Student: The target is a bacterial carboxymuconolactone decarboxylase-like domain-containing protein.

Target sequence: MTSTSRARIEPGRLRELGPVNWVVWQVLSRVAGVPDAHLFSTLGRTRGLFRGWLHFSGKLMPGGRLPRHESELVIIRVAHLRGCEYEMDHHIRLGRRAGVTPEILDRLRIGPADPAWTPKHRALLDAVDQLTTTRDIDDAAWAELAEYYDERELVEIVLLVNQYEGLAATITALRIQRDRF

Starting minibinder: MSYKERVFEKIEQLIKLRKENPDDVELFYVAMDLAFLAIVKLFADITGEEMDTEEELKEEFERGIKILKKNGSDPKVIKVLKEFKEVVLEKYQ

The predicted pose of the binder on its target:
Amino acid sequence: MTSTSRARIEPGRLRELGPVNWVVWQVLSRVAGVPDAHLFSTLGRTRGLFRGWLHFSGKLMPGGRLPRHESELVIIRVAHLRGCEYEMDHHIRLGRRAGVTPEILDRLRIGPADPAWTPKHRALLDAVDQLTTTRDIDDAAWAELAEYYDERELVEIVLLVNQYEGLAATITALRIQRDRF
Amino acid sequence: MSYKERVFEKIEQLIKLRKENPDDVELFYVAMDLAFLAIVKLFADITGEEMDTEEELKEEFERGIKILKKNGSDPKVIKVLKEFKEVVLEKYQ
């Protein structure tokens, strides 16, 4: 059990972050609606690497082209499958704004087998589950997904799933502690 | 006001507008996206890192504005986003 453990890497302060990342962290914490976004103050220790990561990550979410509802379905399903409470805390709040109701959260805990999903959302969640468990999407699932999403969106879906899969692992491995809201 | 202060001022204005328009989902996401982009740009200039071209930055602001217009967002939001675009892009030249 690592969810209540102390951080393996303490969140950075001015000395560890440097003046640039210190200001970035403070502004982004305010934008995220928390006084201290531990993800940013931890990753910010890497100086320019953090800024590159932030730029890329921001272009996927919130800068991506997928509809907000579907982006949140993907992110929350990944967070659930990985038991990542840090991602879950943030994305339950964001997802609620994008129409991820408590009823939809219950369906996300079940996954694509829940009969209430539209065909489009079932195809999306099946792709998420396959990517996270087998590291691939089989031809039948891909064909179904491609009925609903164009080539740019398909590439974005794969990048988004893998970004949040890797982020969950990063948060867990570093024992990044949950933010206060 | 310095360039940095004007960028921060616009981000604060957007945070306030999100609070005043809690049911405007697109505003929430567009404001977050453009704040991230503006902060990255601000500090890329200081550190000598180059991540976006001026044209890419302009396109992202225009996309956010178009989304919010189509969404029917408060005209005050549109005004603030246009001002934000002007602030962020002025230093690019």
């Amino acid at each position: 059990m690592t969810s209540t453990s102390r951080a393996r890497i303490e969140p950075g302060r001015l000395r560890e972050l440097g003046p640039v990342n210190w200001v970035v962290w403070q502004v982004l914490s305010r934008v995220a609606g928390v006084p201290d976004a531990h993800l940013f103050s931890t990753l910010g220790r890497t100086r320019g690497l953090f800024r590159g990561w932030l730029h890329f990550s921001g272009k996927l979410m919130p800068g991506g082209r997928l509809p907000r509802h579907e982006s949140e379905l993907v992110i929350i399903r990944v967070a659930h499958l990985r038991g990542c409470e840090y991602e879950m805390d943030h994305h339950i709040r964001l997802g609620r704004r994008a129409g991820v109701t408590p009823e939809i959260l219950d369906r996300l805990r079940i996954g694509p087998a829940d009969p209430a999903w539209t065909p489009k959302h079932r195809a999306l969640l099946d792709a998420v589950d396959q990517l996270t468990t087998t590291r691939d999407i089989d031809d039948a699932a891909w064909a179904e997904l491609a009925e609903y999403y164009d080539e740019r969106e398909l590439v974005e879906i794969v990048l988004l799933v893998n970004q949040y899969e890797g982020l969950a692992a990063t948060i867990t491995a570093l024992r990044i502690q949950r933010d206060r809201f | 006001m310095s360039y940095k202060e004007r960028v921060f001022e616009k981000i604060e204005q957007l945070i306030k507008l999100r609070k005043e328009n809690p049911d405007d989902v697109e505003l929430f996401y567009v404001a977050m996206d453009l704040a991230f982009l503006a902060i990255v740009k601000l500090f890329a200039d200081i550190t000598g890192e180059e991540m976006d071209t001026e044209e890419e930055l302009k396109e992202e602001f225009e996309r956010g504005i178009k989304i919010l217009k189509k969404n029917g967002s408060d005209p005050k939001v549109i005004k603030v986003l246009k001002e934000f675009k002007e602030v962020v892009l002025e230093k690019y030249q």

All structures and binding changes here are computed predictions, not measurements.

In the first trial, binder F36 rests against target L28, L54 and P62, while D52 hydrogen-bonds to target H55 and pairs with K59. Is the F36W, D52S variant a stronger binder than its parent, the starting design?

Tutor: No, it is predicted to be weaker. W36 adds target F40 and G58 and a hydrogen bond to L54's backbone, but S52 gives up the aspartate's polar bonds. That loss may outweigh the larger ring's gains, though neither substitution is isolated.

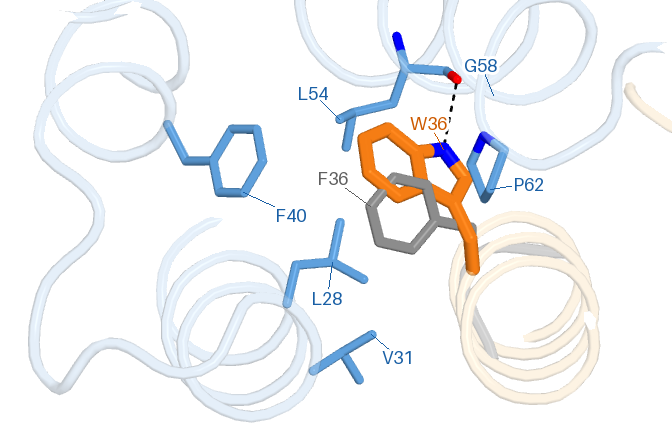
F36W near target L28, F40, L54 and P62, with the old side chain gray, the new one orange and target residues blue. Each close-up shows one of several predicted models, with close polar atoms joined by dashes; the text follows the consensus of the predictions, so the two can differ.

Student: Binder V30 only grazes target R68. Would you expect V30G to help engagement?

Tutor: No, it is expected to hinder it. Contacts hardly change, so glycine may instead destabilize the binder's second helix.

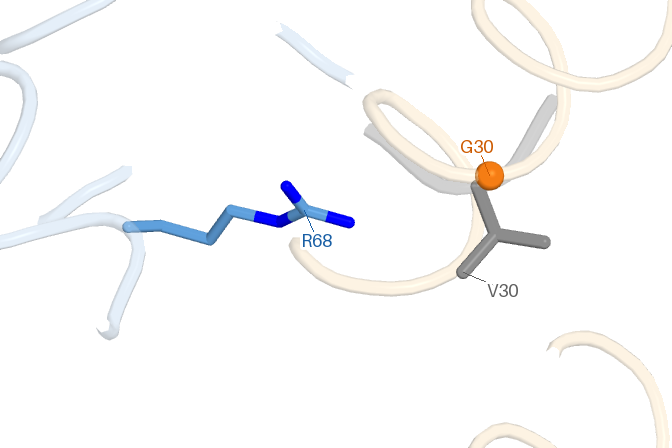
V30G beside target R68.

Student: Binder R18 hydrogen-bonds to target V31's backbone, and F43 covers target V20, V23 and V24. Tell me if R18A with F43D compromises binding.

Tutor: Yes, predicted binding falls sharply. A18 has no stable partner, and D43 abandons the valines for a salt bridge with target R51. Uncovering that hydrophobic patch is a plausible cost.

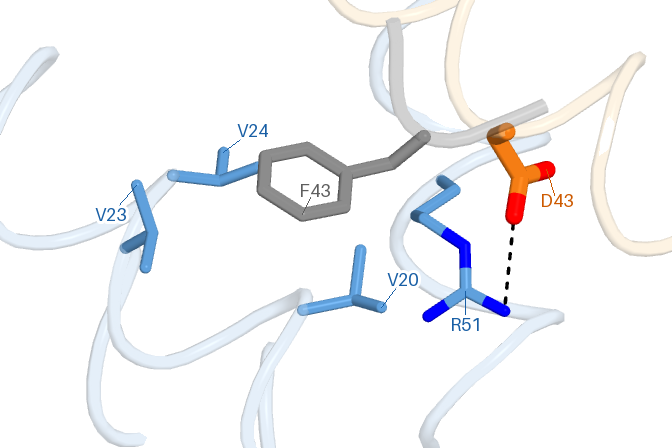
F43D with target V20, V23, V24 and R51.

Student: Binder F8, on the first helix, lies against target V23 and V27. Is it true that F8H leaves binding unaffected?

Tutor: No, modelled binding drops steeply. No reliable pose emerges, so the new contacts are unknown, but polar histidine probably suits those valines poorly.

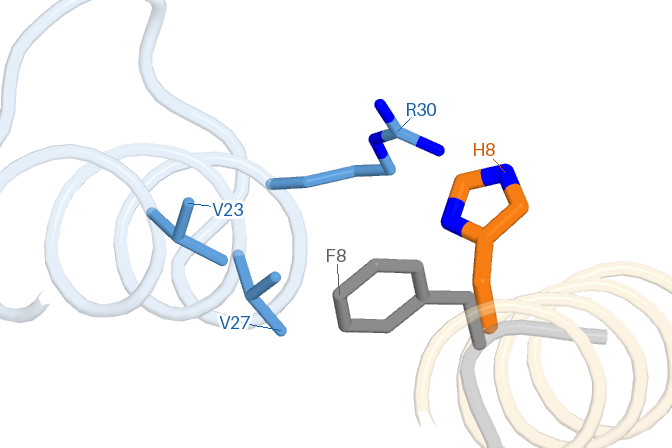
F8H with target V23, V27 and R30.

Student: Binder F36 touches target L28, L54 and P62, and V40 meets target L54 and H55. Does F36V with V40M bind more strongly than the parent?

Tutor: Yes, the prediction is stronger, making this the new parent. V36 lets go of target P62, while M40 adds target R51. Methionine's reach may complement its smaller neighbor, but their contributions cannot be separated.

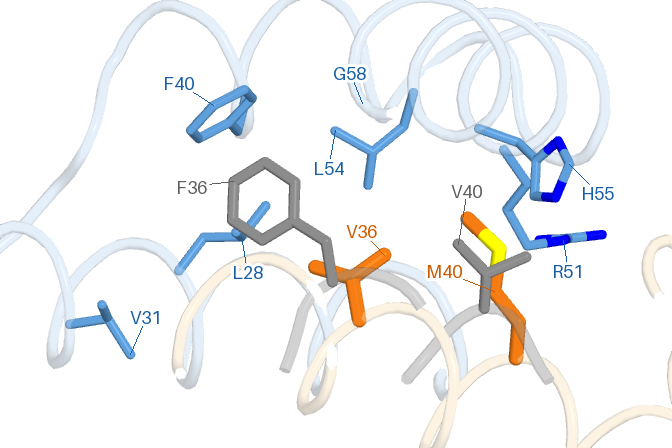
F36V and V40M with target L28, R51, L54 and H55.

Student: Binder R18 bonds to target V31's backbone but sits near the target's positive R97. Should R18D help engagement?

Tutor: No, predicted engagement seems unaffected, so R18 stays. D18 forms a salt bridge with target R97, perhaps offsetting the lost hydrogen bond.

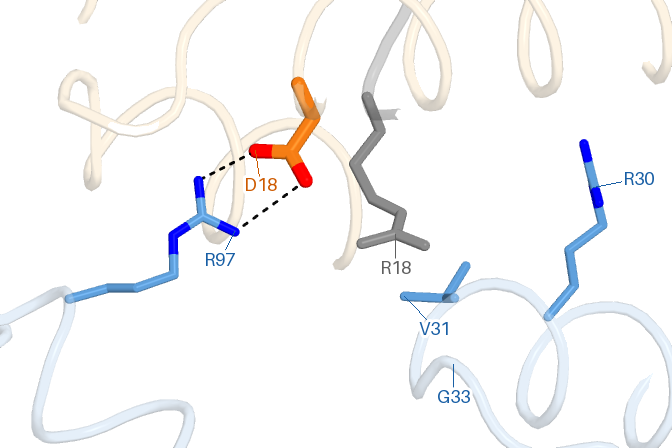
R18D with target R30, V31 and R97.

Student: Binder T47 touches target V20 and R51. Tell me if T47R compromises binding.

Tutor: It doesn't; it strengthens computed binding and is kept. R47 only brushes target P19 and V20, which explains little. Elsewhere, binder V25 and E26 gain contact with target R68 while other contacts disappear, so the benefit may be indirect.

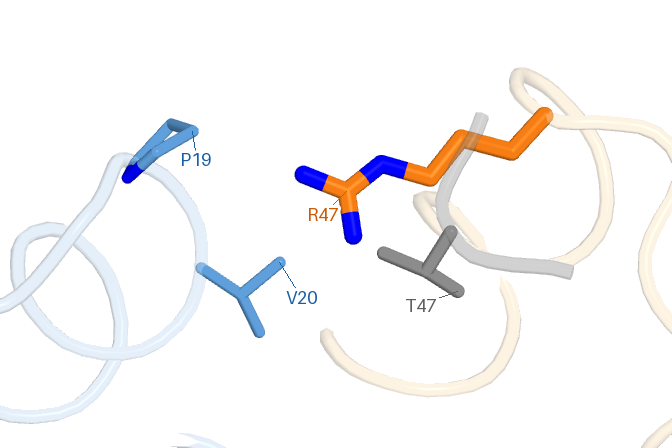
T47R near target P19 and V20, with the old binder laid onto the new pose.

Student: Binder R63, on the third helix, sits near target K59. Is it true that R63K leaves binding unaffected?

Tutor: Yes, the prediction is essentially unchanged, and R63 stays. Lysine leaves the same positive charge near target K59, presumably relieving no repulsion.

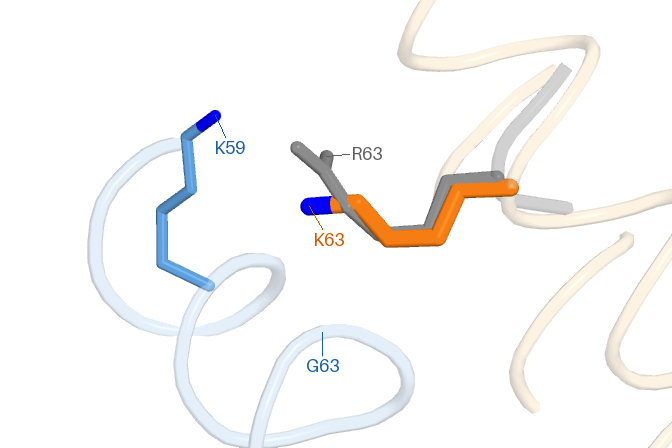
R63K with target K59 and G63.

Student: Binder D23, in a loop, forms a salt bridge with target R97. Is the D23L variant a stronger binder?

Tutor: No, it is modelled as weaker. L23 scarcely reaches that arginine, and losing the charge pair is the likely cost.

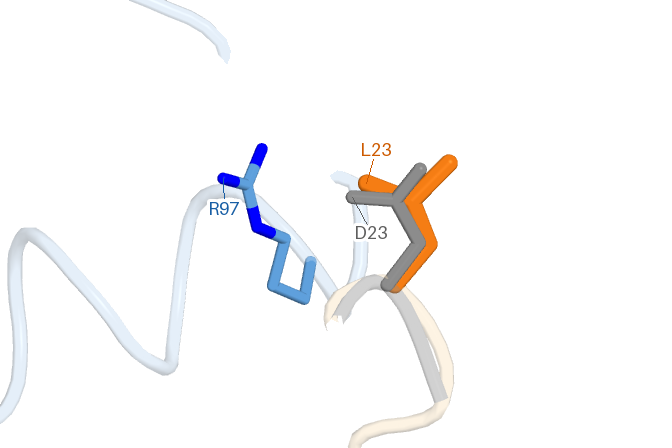
D23L beside target R97.

Student: Binder D33 lies against target P62. Would you expect D33W to help engagement?

Tutor: Yes, it is predicted to help, and joins the parent. W33 spans target H55, G58, K59 and P62, while binder E56 gains polar bonds to target H55 and K59. The broad ring probably buries surface that aspartate leaves open.

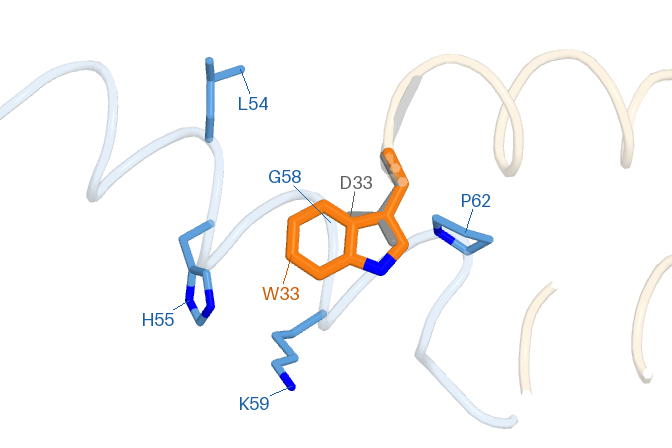
D33W with target H55, G58, K59 and P62.

Student: Binder V25 nestles among target R68, L94, R97 and A98. Tell me if V25L compromises binding.

Tutor: Yes, predicted binding suffers badly. L25 loses target L94, and nearby binder E26, F28 and V30 also lose contacts. Leucine may fit awkwardly in this particular parent.

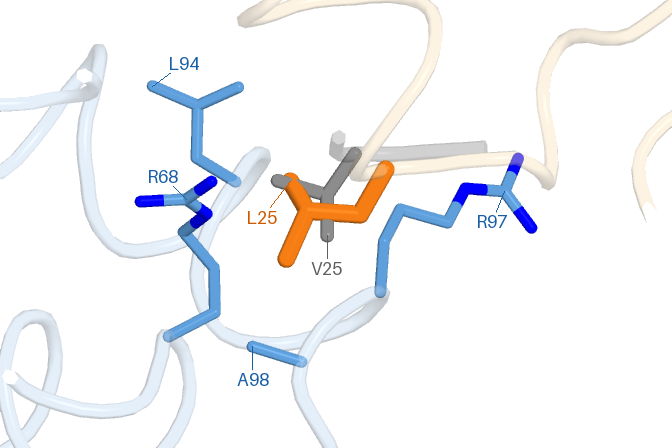
V25L with target R68, L94, R97 and A98.

Student: Binder I15 leans on target R30, and L37 skims target H55. Would I15K with L37M leave binding unaffected?

Tutor: No, computed binding falls greatly. M37 still skims the histidine, but K15 finds no lasting partner, and the pose shifts, breaking first-helix contacts with target V27, R30 and V31. Repulsion between the lysine and target R30 could contribute.

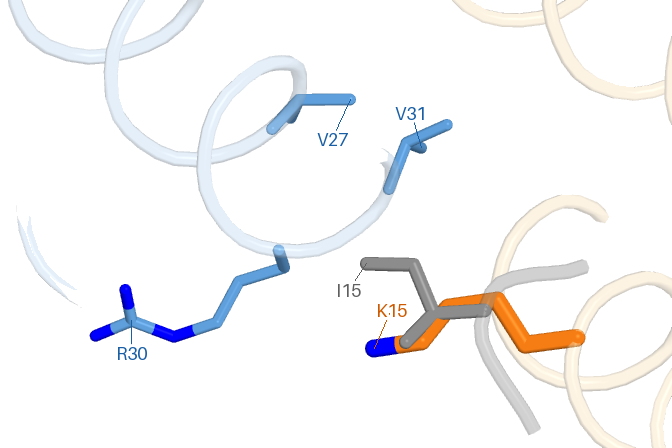
I15K with target V27, R30 and V31.

Student: Binder V36 touches target L28 and L54, while binder K41 has no steady contact. Is the V36F, K41V variant stronger than the parent?

Tutor: Yes, it is predicted to be stronger, and both carry forward. The restored F36 meets target V24, R51, L54 and H55, while V41 stays off the interface. The ring may sit differently among its changed neighbors, though an indirect effect of K41V remains possible.

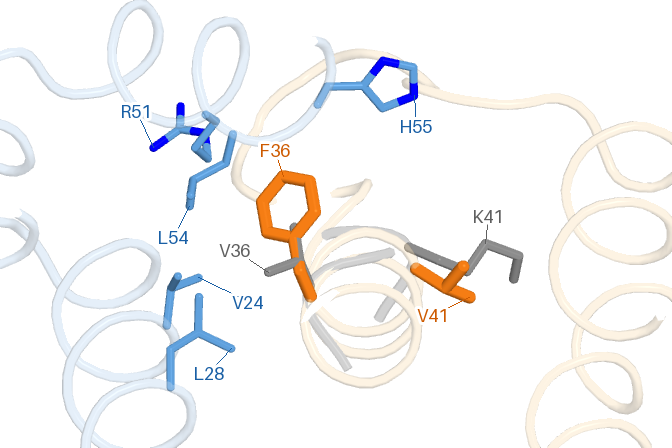
V36F and K41V with target V24, R51, L54 and H55.

Student: Binder E12 forms a salt bridge with target R30. Would you expect E12D to help?

Tutor: No, modelled engagement is about the same, so E12 stays. The shorter D12 keeps the bridge, suggesting that either length serves.

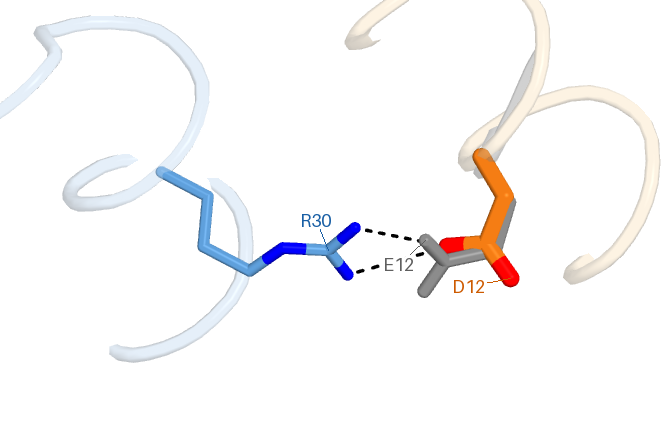
E12D beside target R30.

Student: Binder I15 contacts target R30 and V31, and D23 pairs with target R97. Tell me if I15V with D23S compromises binding.

Tutor: Yes, predicted binding weakens. V15 no longer reaches target V31, and S23 loses the salt bridge. Either loss could be responsible.

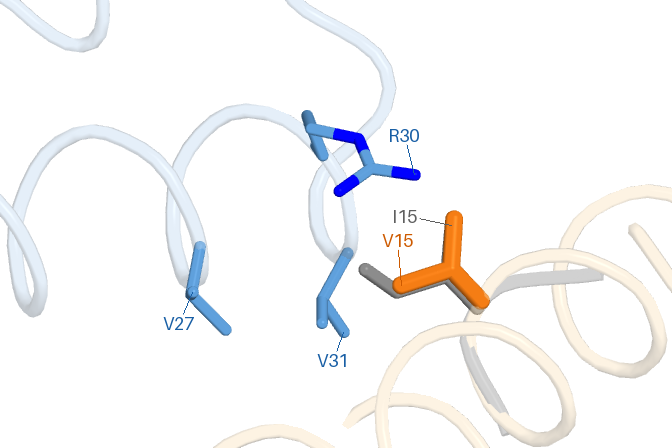
I15V with target V27, R30 and V31.

Student: Binder V25 still touches target R68, L94, R97 and A98. With F36 and V41 in the parent, is it true that V25L leaves binding unaffected?

Tutor: Yes, this time predicted binding is essentially unchanged, and V25 stays. L25 keeps target L94 and exchanges R97 for E72. Leucine's cost apparently depends on the rest of the binder.

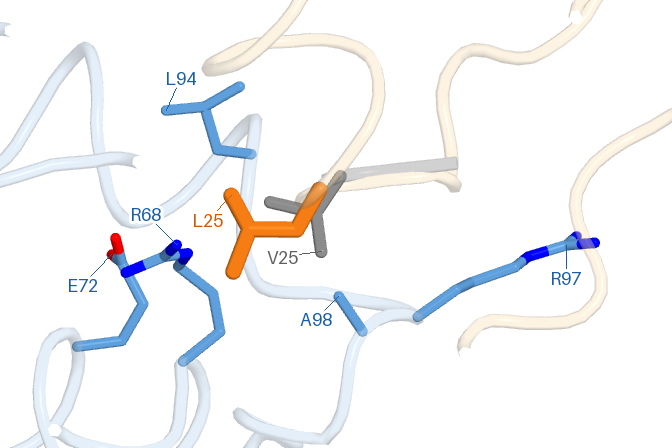
V25L with target R68, E72, L94, R97 and A98.

Student: Which design is best overall?

Tutor: The one carrying D33W, V40M, K41V and T47R, with F36 restored. It is predicted to bind far better than the start, with a confidently modelled interface.

Final sequence: MSYKERVFEKIEQLIKLRKENPDDVELFYVAMWLAFLAIMVLFADIRGEEMDTEEELKEEFERGIKILKKNGSDPKVIKVLKEFKEVVLEKYQ

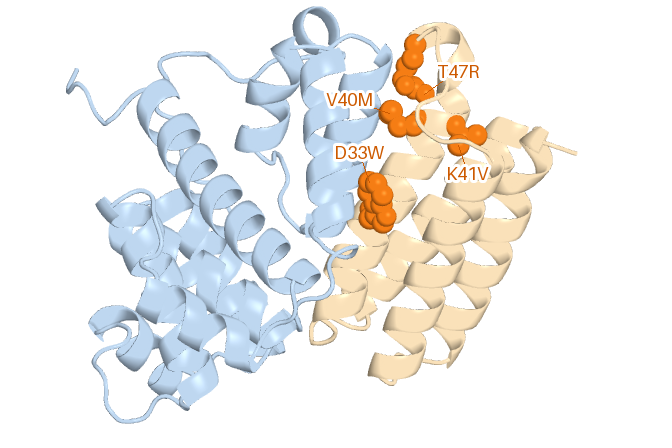
The final complex, target pale blue and binder pale orange, with side chains that differ from the start as orange spheres.

Student: What does this target want from a binder?

Tutor: The predictions favor hydrophobic cover for target V20, V23, V24, V27 and V31, supplied by binder F8, I11, I15, I39 and F43. They also favor a broad aromatic at binder position 33, against target H55, G58, K59 and P62. Binder F36 and M40 extend that surface, though the preferred size at 36 seems to depend on context. Arginine does better than threonine at 47, for unclear reasons.

Around this core, acidic binder residues at 12, 23 and 26 pair with target R30, R97 and R68 respectively, and binder Y29 hydrogen-bonds to target E72. Valine is the safer choice at binder position 25, while 18 and 63 tolerate the substitutions tried. The predictions argue against polar or charged side chains at binder positions 8, 15 and 43, glycine at 30, and losing the acid at 23 or perhaps 52, although the evidence for 15, 43 and 52 comes only from paired substitutions.